# Shaping a minibinder for a NUDIX hydrolase

A tryptophan, the only one in the binding site, sits on a strand of the target, a NUDIX hydrolase from Haloarculaceae. The site also takes in neighbouring strands, loops and an arginine-rich helix. The binder is a 64-residue miniprotein with two helices. All structures and binding outcomes here come from computation, and none has been measured.

Target sequence: MASAPTVEGLLERHAGVRHREQTRPLDREVFDRLQRRVRNGLEWGVGAVVTDDDGRVLLIRERDRWSVPGGGVEPGESLQEALRREVREETGVRVSVDELCAVTEQTAVHGNRETQFGFATYTATPVTTDVATQPGLDGEGIETAEWVDRLPENTLDRELVATLRDV

Starting binder: MSKEDEELEELEEELQKLVKKLKELEKKDDEKDDKDKEKIEEIENQYAKAVFKFFKINHFDKKR

Mutations are always in the binder, and each mutant is made from and compared with the best design so far.

## Asn45 to Gln

Asn45, on the binder's second helix, only grazes target Arg37. What does lengthening it to Gln do?

Prediction: The mutant is expected to bind more weakly and is set aside. Gln45 finds no steady partner, the binder shifts, and its Tyr47 loses packing against target Val30 and Leu34. Why so small a change moves the binder is unclear.

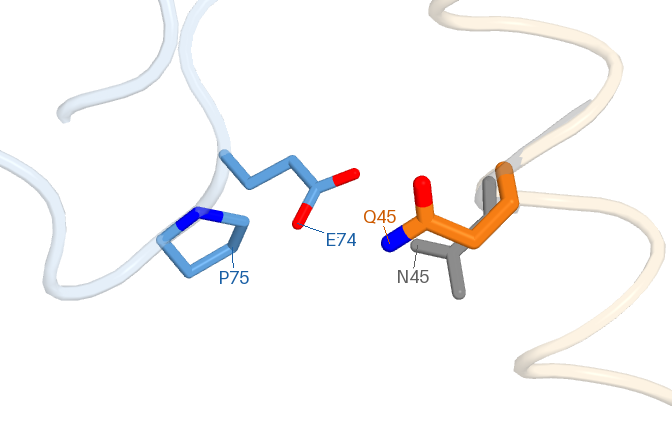
Asn45 to Gln near target Glu74 and Pro75, with the old binder laid onto the new pose (old side chain gray, new orange, target residues blue). Each close-up shows one of several predicted models, with close polar atoms joined by dashes; the text follows the consensus of the predictions, so the two can differ.

## Glu7 to Phe

On the first helix, Glu7 brushes target Asn154. How does an aromatic ring fare here?

Prediction: Phe is expected to hurt, so Glu stays. The ring packs against target Arg63, Arg65 and Leu156, but the binder moves and its Tyr47 again loses packing on Val30 and Leu34. Accommodating the rigid ring may cost more than it gains.

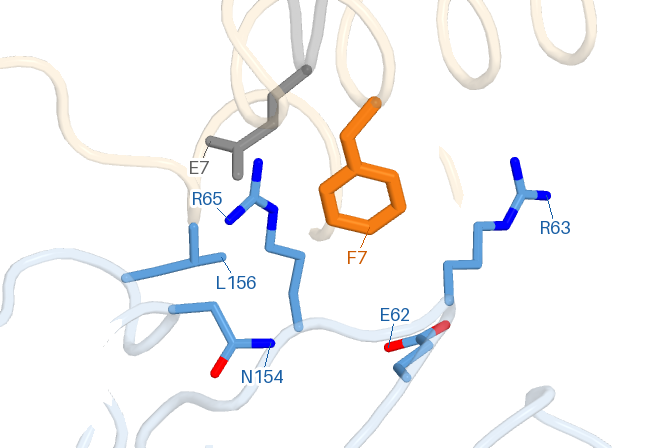
Glu7 to Phe, with target Glu62, Arg63, Arg65, Asn154 and Leu156.

## Glu44 to Gln

Glu44, on the second helix, forms salt bridges with target Arg33 and Arg37. What if it becomes neutral Gln?

Prediction: Weaker binding is predicted, and the mutation is dropped. Gln44 hardly reaches either arginine. The likely cost is the loss of charge pairing with nothing to replace it.

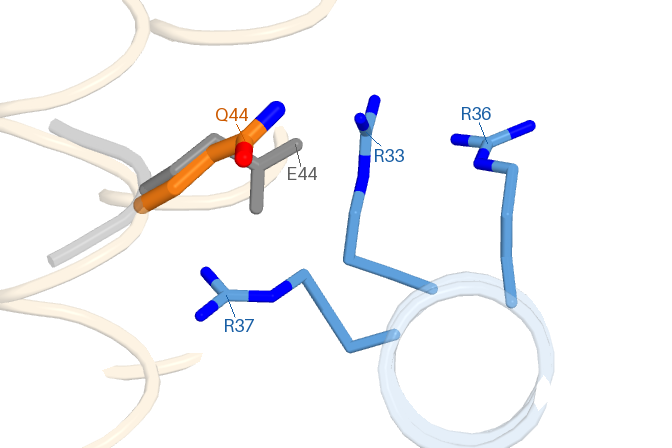
Glu44 to Gln, with target Arg33, Arg36 and Arg37.

## Glu14 to Leu

Glu14, on the first helix, pairs with target Arg63 but lies near the like-charged Glu62. How does Leu compare?

Prediction: No real change in binding is expected, and Glu stays. Leu14 still packs on Arg63. Losing an attraction and a repulsion together may roughly cancel.

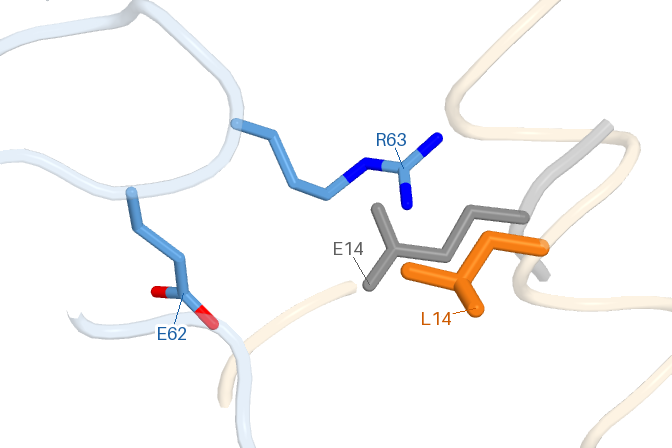
Glu14 to Leu, with target Glu62 and Arg63.

## Leu11 to Ile, Glu42 to Ser, Tyr47 to Leu, Phe60 to His

Leu11 rests on target Arg65, Glu42 grazes Asp138, and Phe60, in the binder's tail, has no steady partner. Tyr47 packs on target Val30, Arg33 and Leu34 and hydrogen bonds to that helix's backbone. What do the four mutations do together?

Prediction: The mutant is predicted to bind about as well and is not kept. Ile11, Ser42 and His60 behave like their predecessors, while Leu47 only brushes Arg33. New packing by binder Gln46 on target Glu140 and by binder Phe55 on Thr23 may compensate.

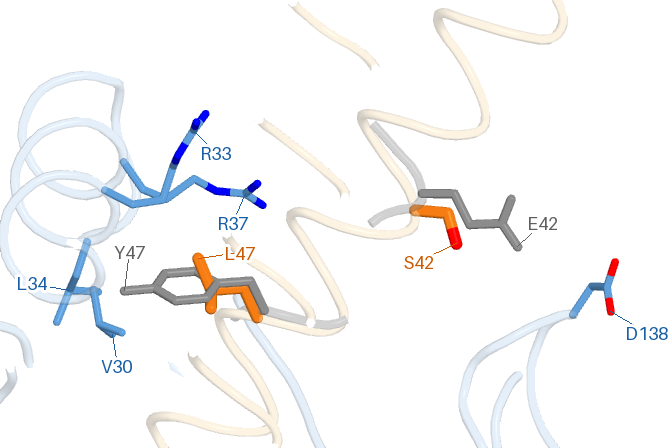
Tyr47 to Leu and Glu42 to Ser, with target Val30, Arg33, Leu34, Arg37 and Asp138.

## Leu15 to Met

Leu15, on the first helix, lies against target Val30. What happens with the longer, flexible Met?

Prediction: This is expected to hurt, and Leu remains. Met15 still meets Val30, but the binder shifts and its Glu14 loses the salt bridge to target Arg63. Leucine's compact, branched shape may seat the helix better.

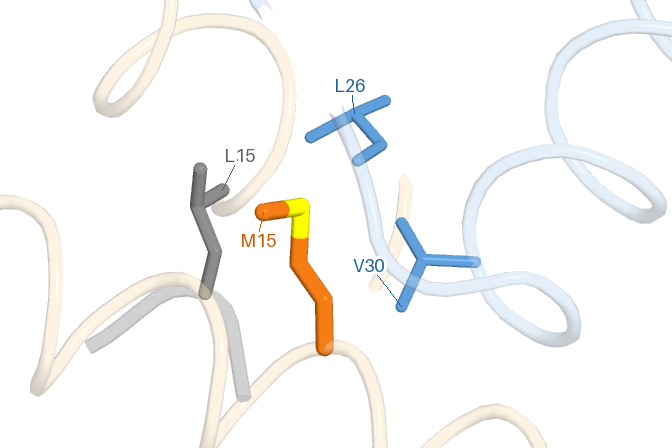
Leu15 to Met, with target Leu26 and Val30.

## Phe55 to Val

Phe55, near the end of the second helix, packs on target Gln22, Arg24, Gln106, Thr107, Ala108 and Phe117. What does Val do here?

Prediction: The mutant is predicted to bind far more weakly and is discarded. No reliable binding arrangement emerges. Val is probably too small to span these strands as the ring does, and it also favors helices less.

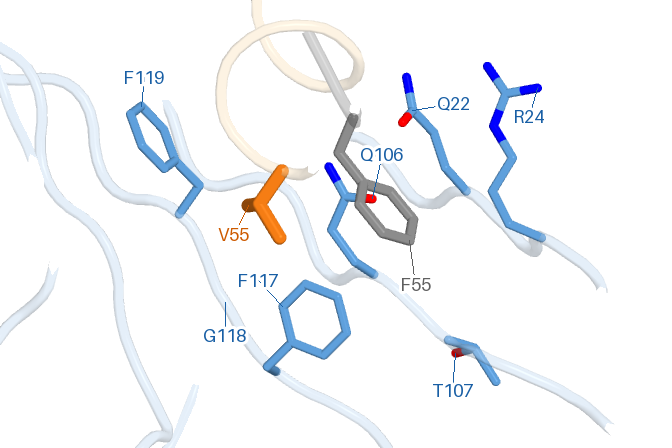
Phe55 to Val, with target Gln22, Arg24, Gln106, Thr107, Phe117, Gly118 and Phe119.

## Glu7 to Asp, Leu15 to Lys, Glu42 to Gln, Phe60 to Tyr

Leu15 packs on target Val30, while Glu7 and Glu42 only skim Asn154 and Asp138, and Phe60 has no lasting contact. How does this set fare?

Prediction: It is expected to hurt badly and is dropped. The binder has no dependable placement. A charged Lys15 against nonpolar Val30 is a plausible cause, though the four effects cannot be separated.

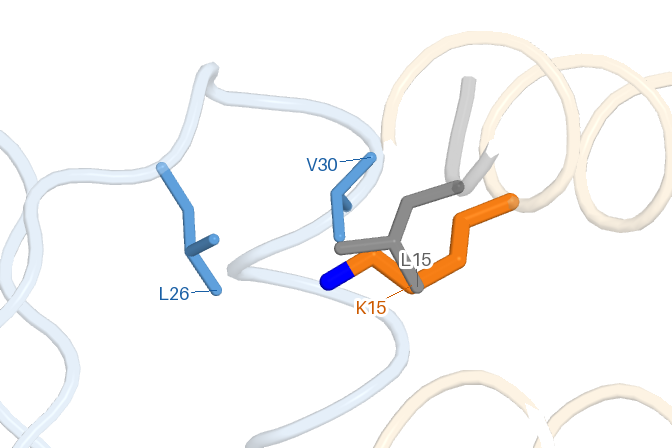
Leu15 to Lys, with target Leu26 and Val30.

## Val19 to Arg, Phe54 to Tyr, Phe55 to Glu, His59 to Ser

Val19 touches target Val30 and Arg33, Phe54 lies on Arg24 and Leu26, Phe55 spans the strands around Phe117, and His59 hydrogen bonds to Gln22. What follows from replacing them all?

Prediction: Much weaker binding is predicted, with no trustworthy complex, and nothing is kept. Losing the Phe55 ring may suffice, as the Val mutant suggests. Arg19 could also be repelled by target Arg33.

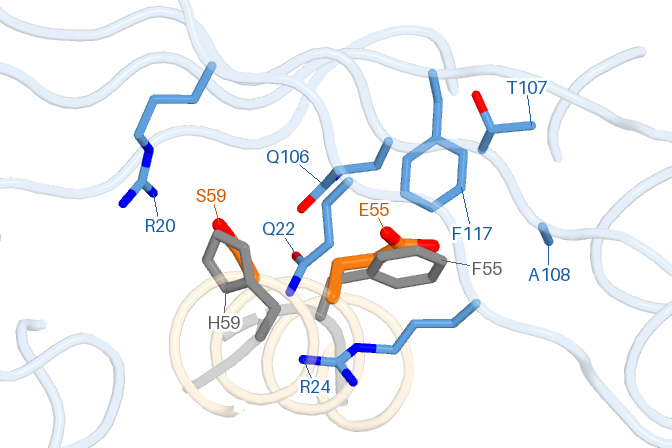
Phe55 to Glu and His59 to Ser, laid onto the earlier design's pose, with target Arg20, Gln22, Arg24, Gln106, Thr107, Ala108 and Phe117.

## Tyr47 to Phe

Tyr47, on the second helix, packs on target Val30, Arg33 and Leu34 and hydrogen bonds to the backbone there. What does removing its hydroxyl do?

Prediction: The mutant is predicted to bind more tightly and becomes the best design so far. Phe47 gives up the hydrogen bonding, keeps the packing and also reaches Arg37. This patch, including the arginines' carbon stems, probably suits a nonpolar ring better than a hydroxyl that must shed its water.

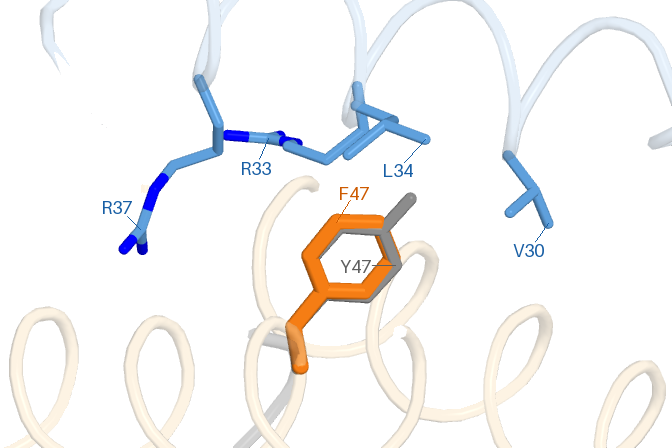
Tyr47 to Phe, with target Val30, Arg33, Leu34 and Arg37.

## Glu12 to Val

Glu12, on the first helix, hydrogen bonds to the backbone of target Asp27 while sitting near its negative charge. How does Val compare?

Prediction: Val is expected to hurt, so Glu stays. Val12 makes no lasting contact. The lost hydrogen bond, or valine's poorer fit in a helix, may outweigh the relief from repulsion.

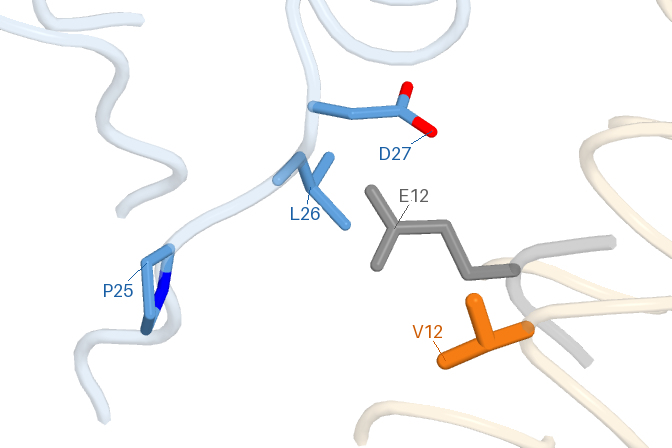
Glu12 to Val, with target Pro25, Leu26 and Asp27.

## Leu11 to Tyr

Leu11, on the first helix, leans on target Arg65. What does the larger Tyr do?

Prediction: Binding is expected to stay much the same, and Leu is retained. Tyr11 packs on the same arginine, which seems to accept neighbours of varied shape.

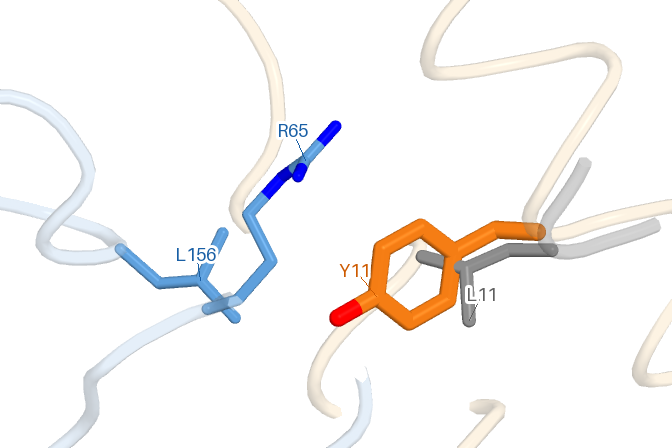
Leu11 to Tyr, with target Arg65 and Leu156.

## Glu14 to Tyr, Glu26 to His, Phe47 to Glu, Phe54 to Ile

Glu14 now pairs with target Arg63 and Arg65, and Glu26 with Arg33 and Arg36. Phe47 covers the target helix around Leu34, and Phe54 lies on Arg24 and Leu26. What is the combined effect?

Prediction: The mutant is predicted to bind far more weakly and is set aside. Tyr14 and His26 lose the salt bridges, while Ile54 keeps its contacts. Glu47 pairs with Arg33 and Arg37 but leaves Val30 and Leu34. Its new salt bridges apparently cannot repay the combined losses, though no single mutation can be blamed.

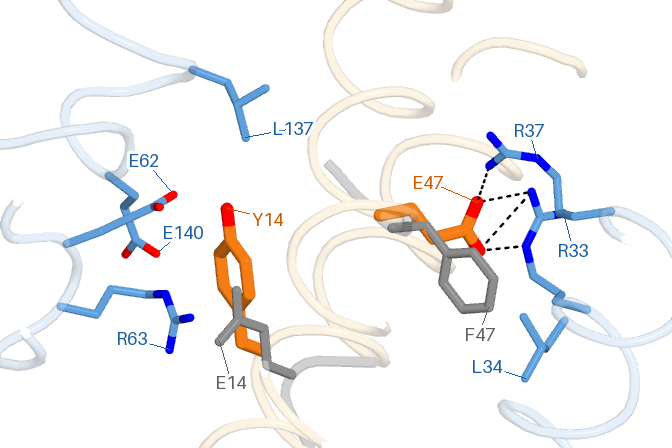
Phe47 to Glu and Glu14 to Tyr, with target Arg33, Leu34, Arg37, Glu62, Arg63, Leu137 and Glu140.

## Glu10 to Asp

In the best design so far, Glu10 on the first helix only grazes target Arg65. What does a shorter acid do?

Prediction: Little difference in binding is expected, and Glu stays. Asp10 forms a salt bridge with Arg65, but water may compete for this pairing and limit its worth.

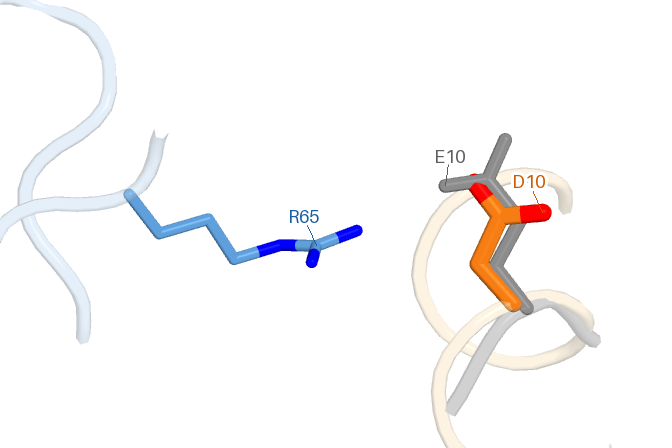
Glu10 to Asp, with target Arg65.

## Glu7 to Met, Glu42 to Lys, Phe54 to Ile, Lys56 to Gln

Glu7 now has no steady partner, and Glu42 skims target Gly139. Phe54 packs on target Arg24 and Leu26, and Lys56 on Phe119 and Asp157. How do these mutations fare together?

Prediction: The set is expected to help, and all four mutations enter the best design so far. Met7 packs on target Arg65, Asn154 and Leu156, perhaps fitting more easily than the rigid Phe. Lys42 grazes Gly139 and the acidic Glu140. Ile54 keeps the packing and backbone hydrogen bond with Arg24, while Gln56 packs on Leu156 and Asp157 and bonds to the latter backbone to backbone. The credit cannot be divided among them.

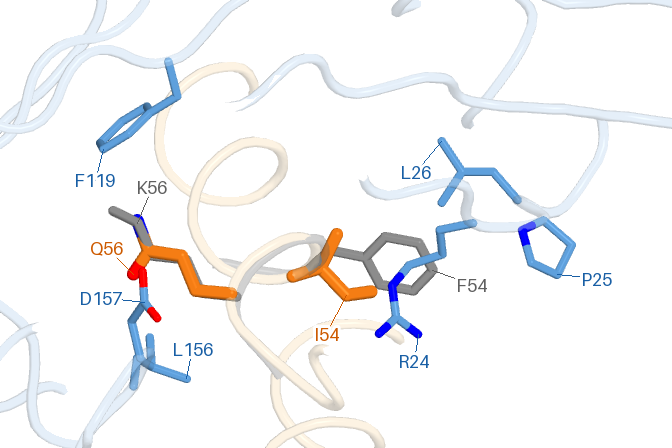
Lys56 to Gln and Phe54 to Ile, with target Arg24, Pro25, Leu26, Phe119, Leu156 and Asp157.

## Leu15 to Phe

Leu15 still sits against target Val30. What does a ring do in its place?

Prediction: Weaker binding is predicted, so Leu stays. Phe15 touches Val30, but binder Val19 no longer does. As with Met, a different shape seems to disturb the first helix's fit.

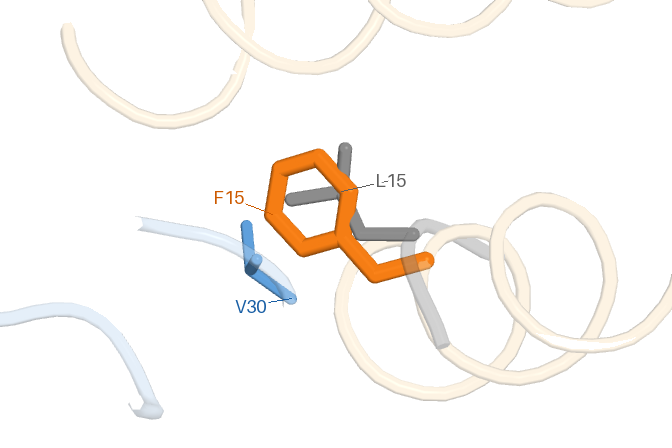
Leu15 to Phe, with target Val30.

## Glu44 to Asp, Ile57 to Val, Asn58 to Pro, Phe60 to Pro

Glu44 pairs with target Arg33 and Arg37. In the binder's tail, Ile57 packs on target Leu156 and hydrogen bonds to Arg24 through its backbone, Asn58 brushes Gln22, and Phe60 has no steady partner. What does this set do?

Prediction: Binding is predicted to be about level, and the set is not kept. Asp44 preserves both salt bridges, and Val57 keeps the backbone bond but leaves Leu156. The prolines hardly engage the target. Retaining the main polar contacts probably explains the tolerance.

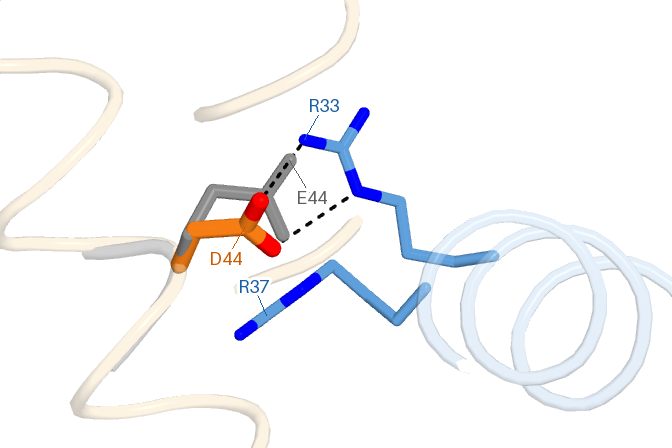
Glu44 to Asp, with target Arg33 and Arg37.

## Glu44 to Val, Phe47 to Met, Ala48 to Val, Ile54 to Leu

Glu44 pairs with target Arg33 and Arg37, and Phe47 packs on Val30, Arg33 and Leu34. Ala48 skims target Arg37 and Leu42, and Ile54 rests on Arg24. How do these nonpolar replacements compare?

Prediction: No clear gain or loss in binding is expected, and none is kept. Met47 and Leu54 hold the old contacts, and Val48 packs on Leu42. Val44 packs on Arg37 without salt bridges, but binder Glu41 and Asn45 now bond to that arginine, possibly supplying the compensation the Gln44 mutant lacks.

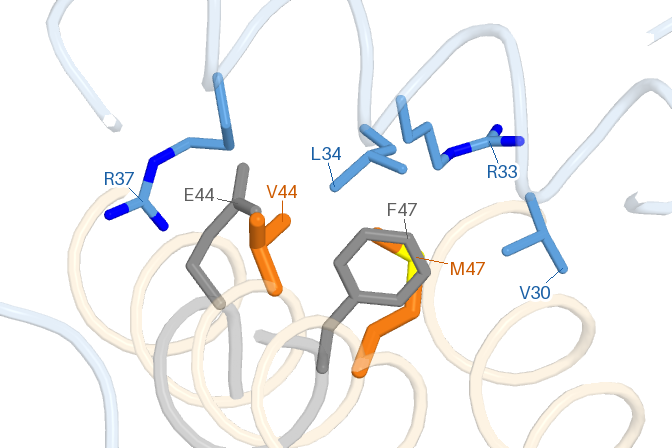
Phe47 to Met and Glu44 to Val, with target Val30, Arg33, Leu34 and Arg37.

## What this target wants from a binder

The best design overall carries Tyr47 to Phe, Glu7 to Met, Glu42 to Lys, Phe54 to Ile and Lys56 to Gln. It is predicted to bind more tightly than the starting design, with a confidently modelled interface.

Final binder: MSKEDEMLEELEEELQKLVKKLKELEKKDDEKDDKDKEKIEKIENQFAKAVFKIFQINHFDKKR

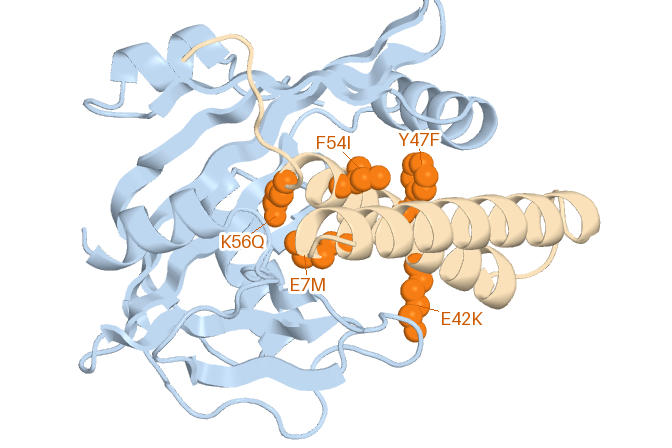
The whole final complex, with the target pale blue, the binder pale orange and side chains that differ from the start as orange spheres.

The predictions favor a nonpolar face on the binder's second helix. Phe55 spans the target's strands, and both mutants lacking it fare far worse. Phe52 lies against target Trp44, Phe117 and Phe119, though it is never varied. Position 47 favors Phe over Tyr against target Val30 and Leu34, with Met tolerated alongside other mutations. On the first helix, position 15 favors Leu.

Around that core, the predictions favor an acid at binder position 44, or a substitute nearby, facing the target's arginine-rich helix, and Glu over Val at position 12. Binder Glu26, Lys49 and Lys53 also pair with opposite charges, but are not tested singly. Met7, Lys42, Ile54 and Gln56 are supported only as a group, while positions 10, 11 and 14 tolerate the single changes tried.

The predictions argue against shrinking Phe55, replacing Leu15 with Met or Phe, and introducing Phe7 or Gln45. Charges at the nonpolar positions 15, 47 and 55 also look risky, although each appears only in a combined mutant.